The surface covered by the binder is a mainly helical face of a DUF982 domain-containing protein from Rhizobium, together with adjoining loops. The binder is an antibody Fv. Its heavy chain lies over the end of one helix and the loop that follows, while its light chain spans that helix and a second one.

Target sequence: MPNDAWDAPVNVSFPHLDRQIVSGPFEAMTCLTDRWPNMSGLKFLRARMACKAALDGRLPAHDARAVFIEAVDEAGGRTH

Starting Fv: VH: DVQLQESGPSLVKPSQTLSLTCSVTGDSITSLAWSWIRKFPGNRLEYMGFVNSDGDGNYNPSLKSRISITRDTSKNQYYLDLNSVTTEDTATYYCANRIGTYWGQGTLVTVSA VL: DIVLTQSPATLSVTPGNSVSLSCRASQSDDADLHWYQQKSHESPRLLIKYVKYLHSGIPSRFSGSGSGTDFTLSINSVETEDFGMYFCQQDDDLYRTFGGGTKLEIK

Computed backbone of the complex, before any changes:
Amino acid sequence: MPNDAWDAPVNVSFPHLDRQIVSGPFEAMTCLTDRWPNMSGLKFLRARMACKAALDGRLPAHDARAVFIEAVDEAGGRTH
Amino acid sequence: DVQLQESGPSLVKPSQTLSLTCSVTGDSITSLAWSWIRKFPGNRLEYMGFVNSDGDGNYNPSLKSRISITRDTSKNQYYLDLNSVTTEDTATYYCANRIGTYWGQGTLVTVSA
Amino acid sequence: DIVLTQSPATLSVTPGNSVSLSCRASQSDDADLHWYQQKSHESPRLLIKYVKYLHSGIPSRFSGSGSGTDFTLSINSVETEDFGMYFCQQDDDLYRTFGGGTKLEIK
Repeated sequence: MPNDAWDAPVNVSFPHLDRQIVSGPFEAMTCLTDRWPNMSGLKFLRARMACKAALDGRLPAHDARAVFIEAVDEAGGRTH
Repeated sequence: DVQLQESGPSLVKPSQTLSLTCSVTGDSITSLAWSWIRKFPGNRLEYMGFVNSDGDGNYNPSLKSRISITRDTSKNQYYLDLNSVTTEDTATYYCANRIGTYWGQGTLVTVSA
Repeated sequence: DIVLTQSPATLSVTPGNSVSLSCRASQSDDADLHWYQQKSHESPRLLIKYVKYLHSGIPSRFSGSGSGTDFTLSINSVETEDFGMYFCQQDDDLYRTFGGGTKLEIK
């Protein structure tokens, strides 16, 4: 299966956006593309690369989860 | 359900500024990143740029001296301004979210004397 | 700049037959490759994201494959509503370009 869900989804919130559930690398890429407040951070770039690698099967899906959480923190969001 | 509708002039004279509005219903424009795409005669598509959820613009380098994409959150609208147009800017202009799941129906803009 | 070259420019097919449409990228960098359909007098319609992920509501006769610089959109058993233009698009952080398109028409 090319797009595996994370065992534990990440609940993400930003000041400009109600909470949303991010259940895996595909949903993370959607969030990073359409809903991200700032597209220039180092953690943001790493999260995009990790999530794309997971979608391509080059990285286990769970490895991208931690990188995504770091990107949320960098962007001023919260995880729950 | 999110819906997008382009509006603005259908005819613009060379050297003027082309200004278009995209009206968004069904979600707040602060929730997504919003883009402009155009289709030239001959069916070639060009991605023009987008405005992200914090309001900053990101533009195709070939256009960045002439283009501005802005928004008005109180009207739930975002805008295209393209300066100094020529006949080569004649195209159908589409608004869409950046990921490309919602599209307006497009509006033809002709640049002609 | 990344150039996406689509081939063939026009593909004539009898309904019921299967086809493959090619998209070749000039550079093998971080391929954020997507496929759109555009029928006459309609807006573009997203078919496939990230090479192979079928968008919700798109029929399963559409599929995508490829890696590196070579990508393919496949339509198994073409139906009459499938005729129109097909575009590949690359959208990495530096480059947002469309291919020149392939016109799928009735033979």

Residues are numbered sequentially along each chain, not by an antibody numbering scheme. All structures and outcomes are computed rather than measured, with binding predicted from a model's score for the interface. Each trial is compared with the template, the best design up to that point.

## Trial 1

Heavy-chain p.Phe50His + p.Asp54Ala + light-chain p.Asp32Ser is predicted to impair binding severely. In the template, heavy-chain Phe50 and Asp54 rest against target Met39 and Pro37, respectively, and light-chain Asp32 forms salt bridges with target Arg48 and Lys52. The variant cannot be placed reliably on the target, so its contacts are unknown and no single substitution can be blamed.

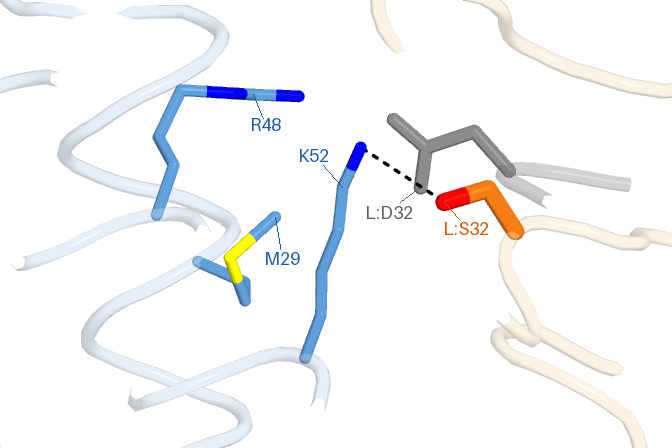
Light-chain p.Asp32Ser near target Met29, Arg48 and Lys52, with the old side chain gray, the new one orange and target residues blue. Only one of the repeated predictions is pictured each time, with dashes for its possible hydrogen bonds; the discussion ignores those that don't recur across predictions.

## Trial 2

With heavy-chain p.Leu32Pro, predicted binding is greatly reduced. Leu32, in CDR-H1, lies against target Asp34 and Arg35, and its neighbors on either side hydrogen-bond to those residues through their backbones. No dependable binding geometry emerges for the variant. Proline restricts the backbone and lacks an amide hydrogen, so it may distort this stretch.

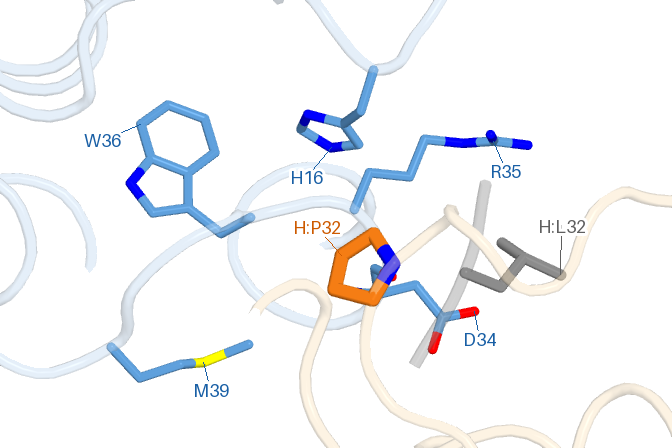
Heavy-chain p.Leu32Pro, overlaid on the template's pose, near target Asp34, Arg35 and Trp36.

## Trial 3

Light-chain p.Tyr50Asn is far inferior by the score. The CDR-L2 tyrosine covers a hydrophobic patch formed by target Phe26, Met29 and Leu55. The variant's placement is uncertain, but a small, polar asparagine is probably a poor replacement for a broad ring on this surface.

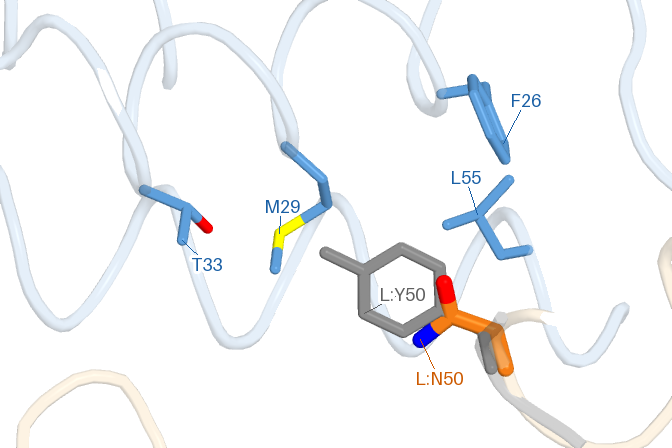
Light-chain p.Tyr50Asn, overlaid on the template's pose, near target Phe26, Met29 and Leu55.

## Trial 4

Heavy-chain p.Leu32His is predicted to improve binding. Leucine offers only packing against target Asp34 and Arg35, whereas histidine both touches Asp34 and hydrogen-bonds to it. A polar partner for the carboxylate seems to outweigh the packing lost at Arg35 and between heavy-chain Ala33 and target Asp34. The variant becomes the template.

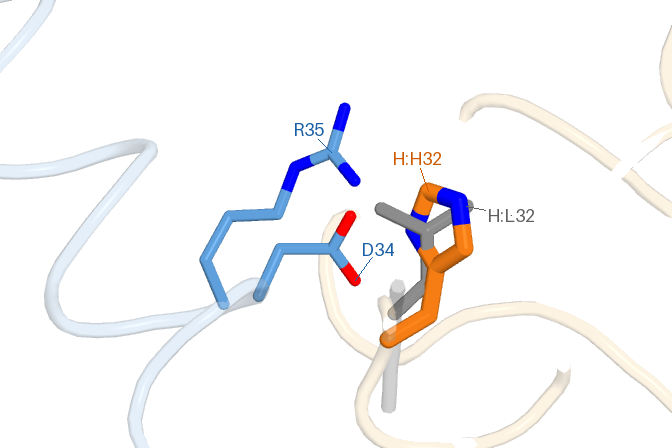
Heavy-chain p.Leu32His beside target Asp34 and Arg35.

## Trial 5

Heavy-chain p.Ser53Val is superior by the score. The CDR-H2 serine hydrogen-bonds to the backbone of target Trp36, while valine instead nestles among target His16, Arg35, Trp36 and Pro37. Heavy-chain Asn52 takes over the bond to the Trp36 backbone, although heavy-chain Asp54 loses its backbone bond to Pro37. The gain plausibly comes from filling a niche with nonpolar bulk while a neighbor satisfies the polar group. Val53 is carried forward.

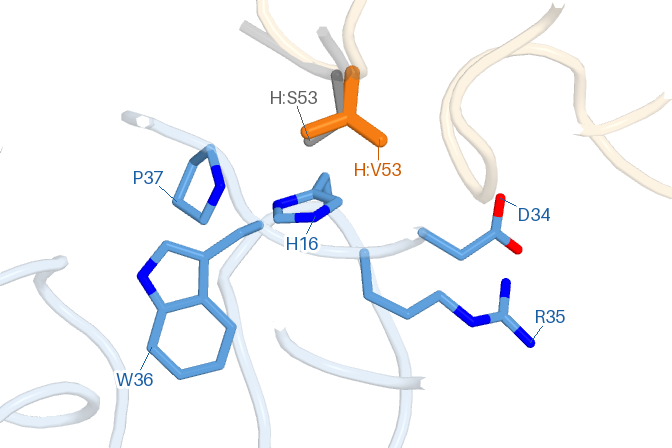
Heavy-chain p.Ser53Val among target His16, Arg35, Trp36 and Pro37.

## Trial 6

Predicted binding is reduced by light-chain p.Asp91Gln. Both side chains only graze target Thr33 and Arg48, so direct contacts explain little. Elsewhere, light-chain Asp30 loses its contacts with target Lys52 and Arg58, and heavy-chain His32 loses a hydrogen bond to target Arg35. Removing a negative charge near Arg48 may also contribute. Asp91 is retained.

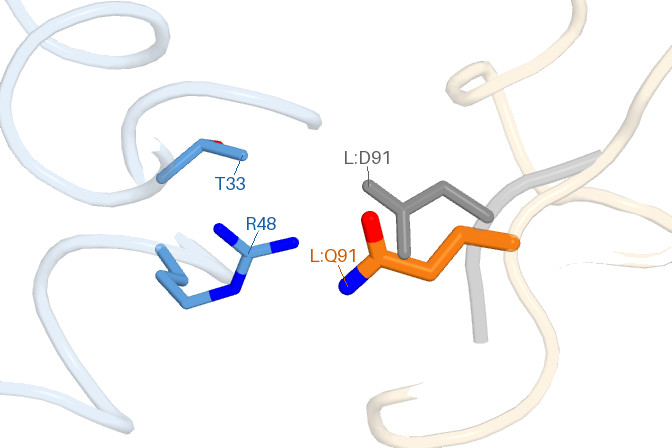
Light-chain p.Asp91Gln near target Thr33 and Arg48.

## Trial 7

For heavy-chain p.His32Arg + light-chain p.Asp29Ile + p.Asp30Tyr, predicted binding is improved. Heavy-chain Arg32 replaces the histidine's hydrogen bonds with a salt bridge to target Asp34, and lies against target Arg35 despite their like charges. Nearby, heavy-chain Ser31 gains a hydrogen bond to Arg35, and heavy-chain Asn97 and Arg98 gain bonds to Asp34, while Ala33 of the same chain loses one.

In the light chain, Tyr30 packs against target Arg58, where aspartate had formed a salt bridge, and gives up contact with target Lys52. Position 29 has no persistent contact before or after. The richer bonding around Asp34 is a plausible cause, but the substitutions are not tested separately. All three enter the template.

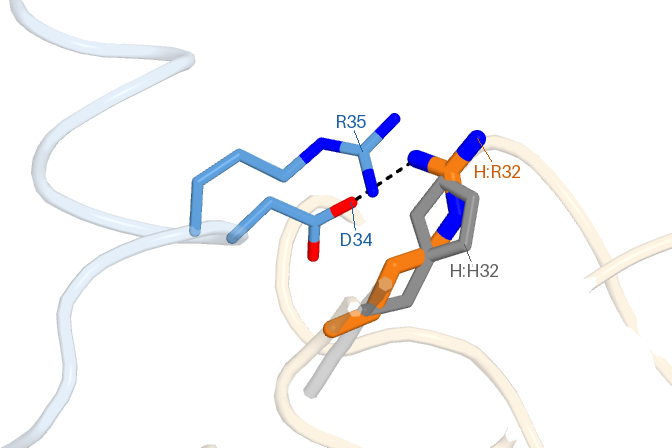
Heavy-chain p.His32Arg beside target Asp34 and Arg35.

## Trial 8

Light-chain p.Tyr53Arg leaves predicted binding essentially unchanged. Arginine keeps the tyrosine's contacts with target Phe26 and Leu55, presumably through its aliphatic stem, and adds a salt bridge to target Asp4. That pairing brings no evident net benefit, and Tyr53 stays.

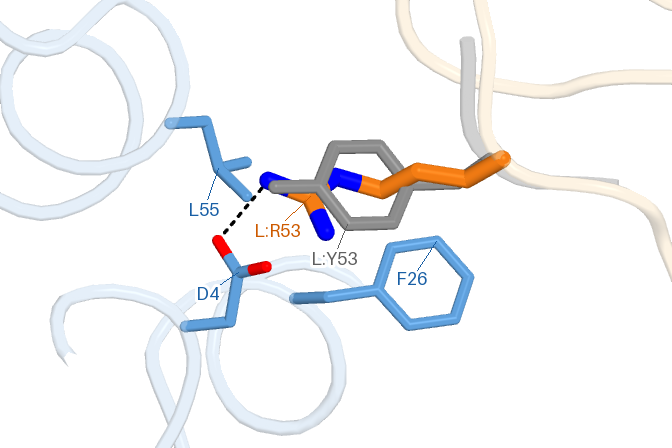
Light-chain p.Tyr53Arg with target Asp4, Phe26 and Leu55.

## Trial 9

Light-chain p.Asp92Glu is comparable to the template by the score. Asp92 has no lasting contact, whereas the Glu92 backbone hydrogen-bonds to target Arg48 and Lys52. However, light-chain Asp93 loses its salt bridges to the same residues. CDR-L3 appears to trade one set of interactions for another, and the substitution is not adopted.

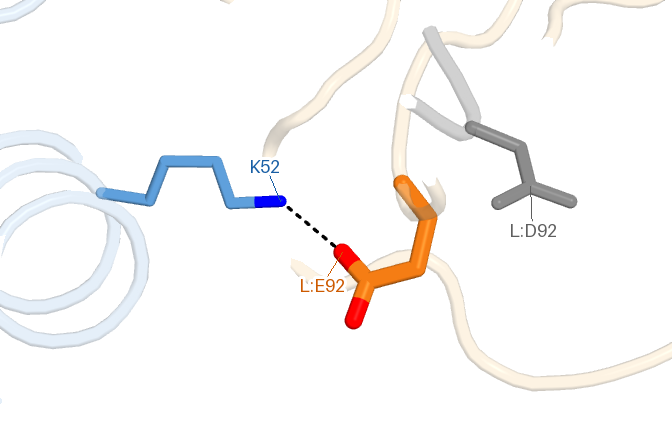
Light-chain p.Asp92Glu near target Lys52.

## Trial 10

With light-chain p.Leu94Phe, predicted binding is about the same. Leucine only brushes target Met39, and phenylalanine makes no consistent contact, so the ring appears to have nothing to engage. Leu94 is kept.

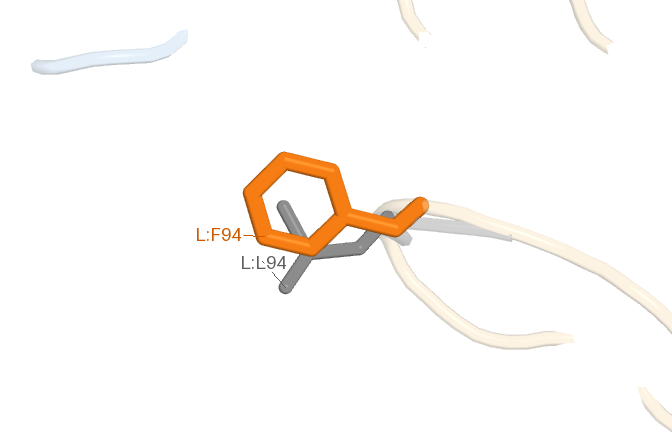
Light-chain p.Leu94Phe, with no target residue near enough to be drawn.

## Trial 11

Light-chain p.Asp32Tyr is predicted to impair binding. Tyrosine still touches target Lys52 and reaches target Arg58 with a hydrogen bond, but it cannot preserve the aspartate's salt bridge to Lys52. Light-chain Asp93 also loses packing against target Arg48. The new contacts apparently fail to make up for these losses, and the template stands.

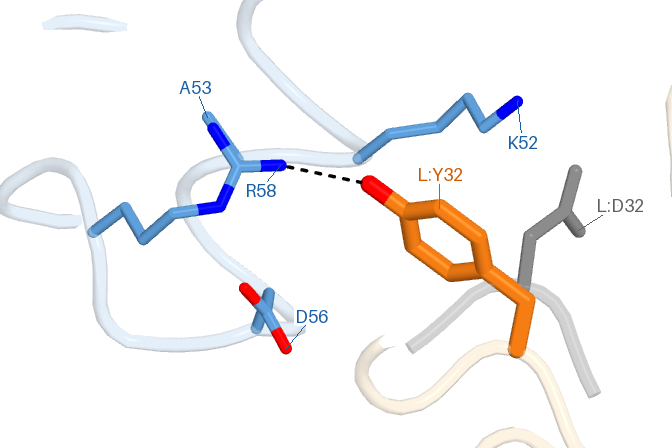
Light-chain p.Asp32Tyr near target Lys52, Asp56 and Arg58.

## Trial 12

Light-chain p.Tyr53His makes no appreciable difference to predicted binding. The smaller ring still meets target Phe26 and Leu55. As with arginine, preserving this packing seems to be sufficient. The template keeps tyrosine.

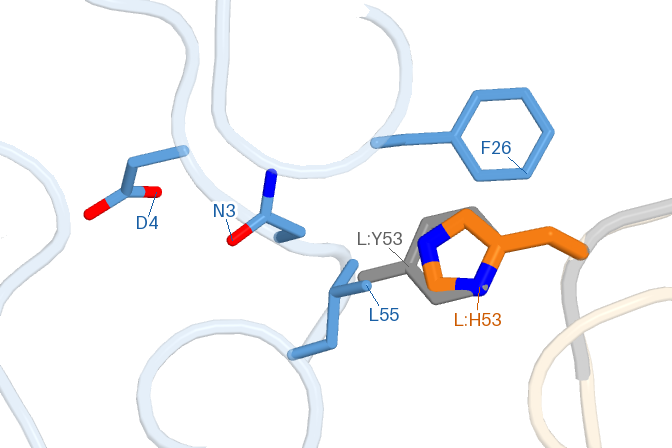
Light-chain p.Tyr53His with target Phe26 and Leu55.

## Trial 13

Heavy-chain p.Arg98Leu + light-chain p.Ala31Ser + p.Asp32Ser is on a par with the template by the score. Leucine at CDR-H3 position 98 stays against target Thr33 and removes a like charge near target Arg48, but heavy-chain residues 97 to 99 lose their hydrogen bonds to target Asp34.

In the light chain, Ser31 adds hydrogen bonds to target Asp56, which alanine merely touches. Ser32 forfeits the salt bridge to target Lys52, but light-chain Asp92 forms one instead. Gains and losses may cancel, and none of the substitutions is retained.

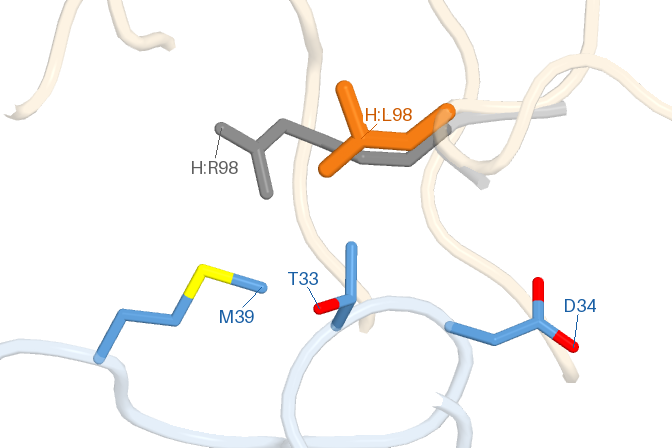
Heavy-chain p.Arg98Leu near target Thr33, Asp34 and Met39.

## Trial 14

Predicted binding is effectively unchanged by heavy-chain p.Thr30Val. The side chains are similar in shape, and both make only marginal contact with target His16, suggesting a peripheral position. Thr30 remains.

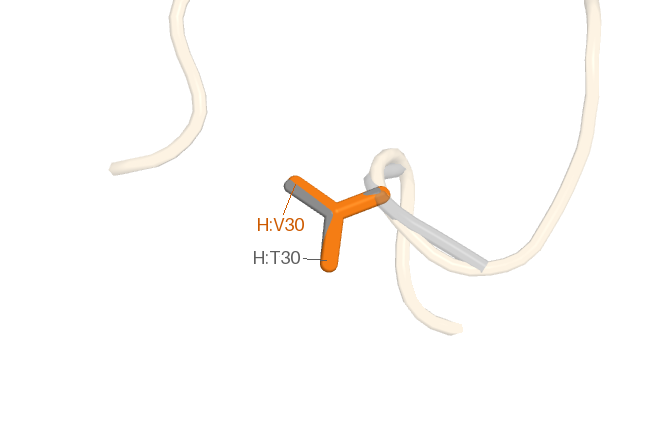
Heavy-chain p.Thr30Val, with no target residue close enough to appear.

## Trial 15

Heavy-chain p.Arg98Leu + light-chain p.Ala31Ser + p.Tyr53Arg has no clear effect on predicted binding. Light-chain Ser31 again hydrogen-bonds to target Asp56, and light-chain Arg53 pairs with target Asp4, this time touching target Phe26 but not Leu55. With heavy-chain Leu98 present, the CDR-H3 hydrogen bonds to target Asp34 again disappear, possibly offsetting the additions. The template is unaltered.

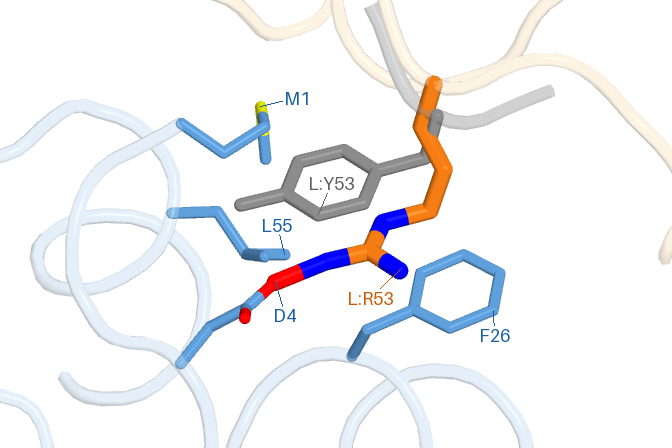
Light-chain p.Tyr53Arg near target Asp4, Phe26 and Leu55.

## Trial 16

Heavy-chain p.Arg32Leu + p.Ala33Lys + light-chain p.Asp32Glu is markedly inferior by the score. Heavy-chain Leu32 touches target Asp34 and Arg35 without the arginine's salt bridge. Lys33 keeps the alanine's backbone bond to Asp34, adds one to the backbone of target Thr33, and presses against Thr33, Asp34 and Trp36. Light-chain Glu32 preserves the salt bridge to target Lys52.

Heavy-chain Ser31 and Val53 lose contacts with target Arg35, as does heavy-chain Asp54 with target Pro37. The missing charge pair and crowding by lysine are both plausible causes, but cannot be separated. The variant is set aside.

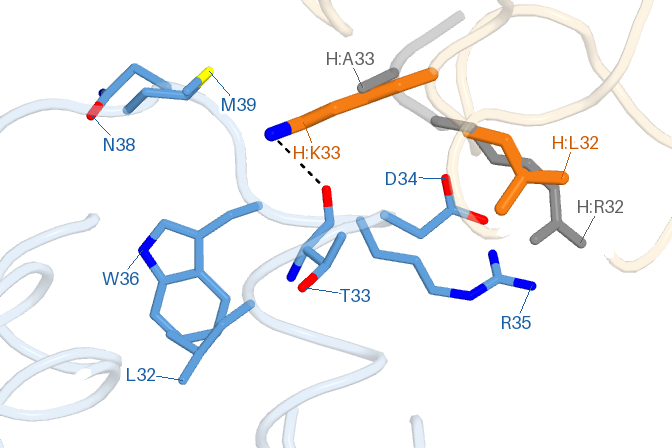
Heavy-chain p.Arg32Leu + p.Ala33Lys near target Thr33, Asp34, Arg35 and Trp36.

## Resulting design and target preferences

The best design overall comes from trial 7 and is far superior to the starting Fv by the score, with a confidently modelled interface. It carries heavy-chain p.Leu32Arg + p.Ser53Val + light-chain p.Asp29Ile + p.Asp30Tyr.

Final Fv: VH: DVQLQESGPSLVKPSQTLSLTCSVTGDSITSRAWSWIRKFPGNRLEYMGFVNVDGDGNYNPSLKSRISITRDTSKNQYYLDLNSVTTEDTATYYCANRIGTYWGQGTLVTVSA VL: DIVLTQSPATLSVTPGNSVSLSCRASQSIYADLHWYQQKSHESPRLLIKYVKYLHSGIPSRFSGSGSGTDFTLSINSVETEDFGMYFCQQDDDLYRTFGGGTKLEIK

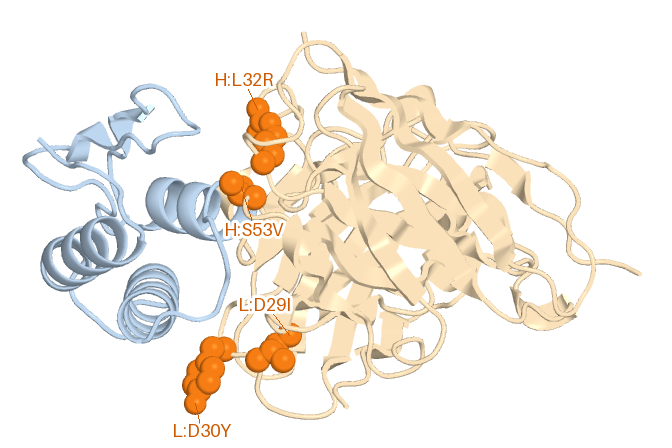
The final complex, with the target pale blue, the binder pale orange and side chains that differ from the start as orange spheres.

The predictions favor surrounding target Asp34 with polar partners: histidine or arginine at heavy-chain 32, supported by heavy-chain Asn97 and the CDR-H1 and CDR-H3 backbones. At heavy-chain 53, they favor a compact hydrophobic side chain that fits against target His16, Trp36 and Pro37.

The target's Phe26, Met29 and Leu55 patch is best served in these models by tyrosine at light-chain 50, while light-chain 53 accepts tyrosine, histidine or arginine. Acidic residues at light-chain 32, 91 and 93 complement target Arg48 and Lys52, and light-chain Tyr30 is accommodated against target Arg58.

The predictions argue against proline at heavy-chain 32, asparagine at light-chain 50, tyrosine at light-chain 32 and glutamine at light-chain 91. Lysine at heavy-chain 33 is also suspect, though tested only in combination.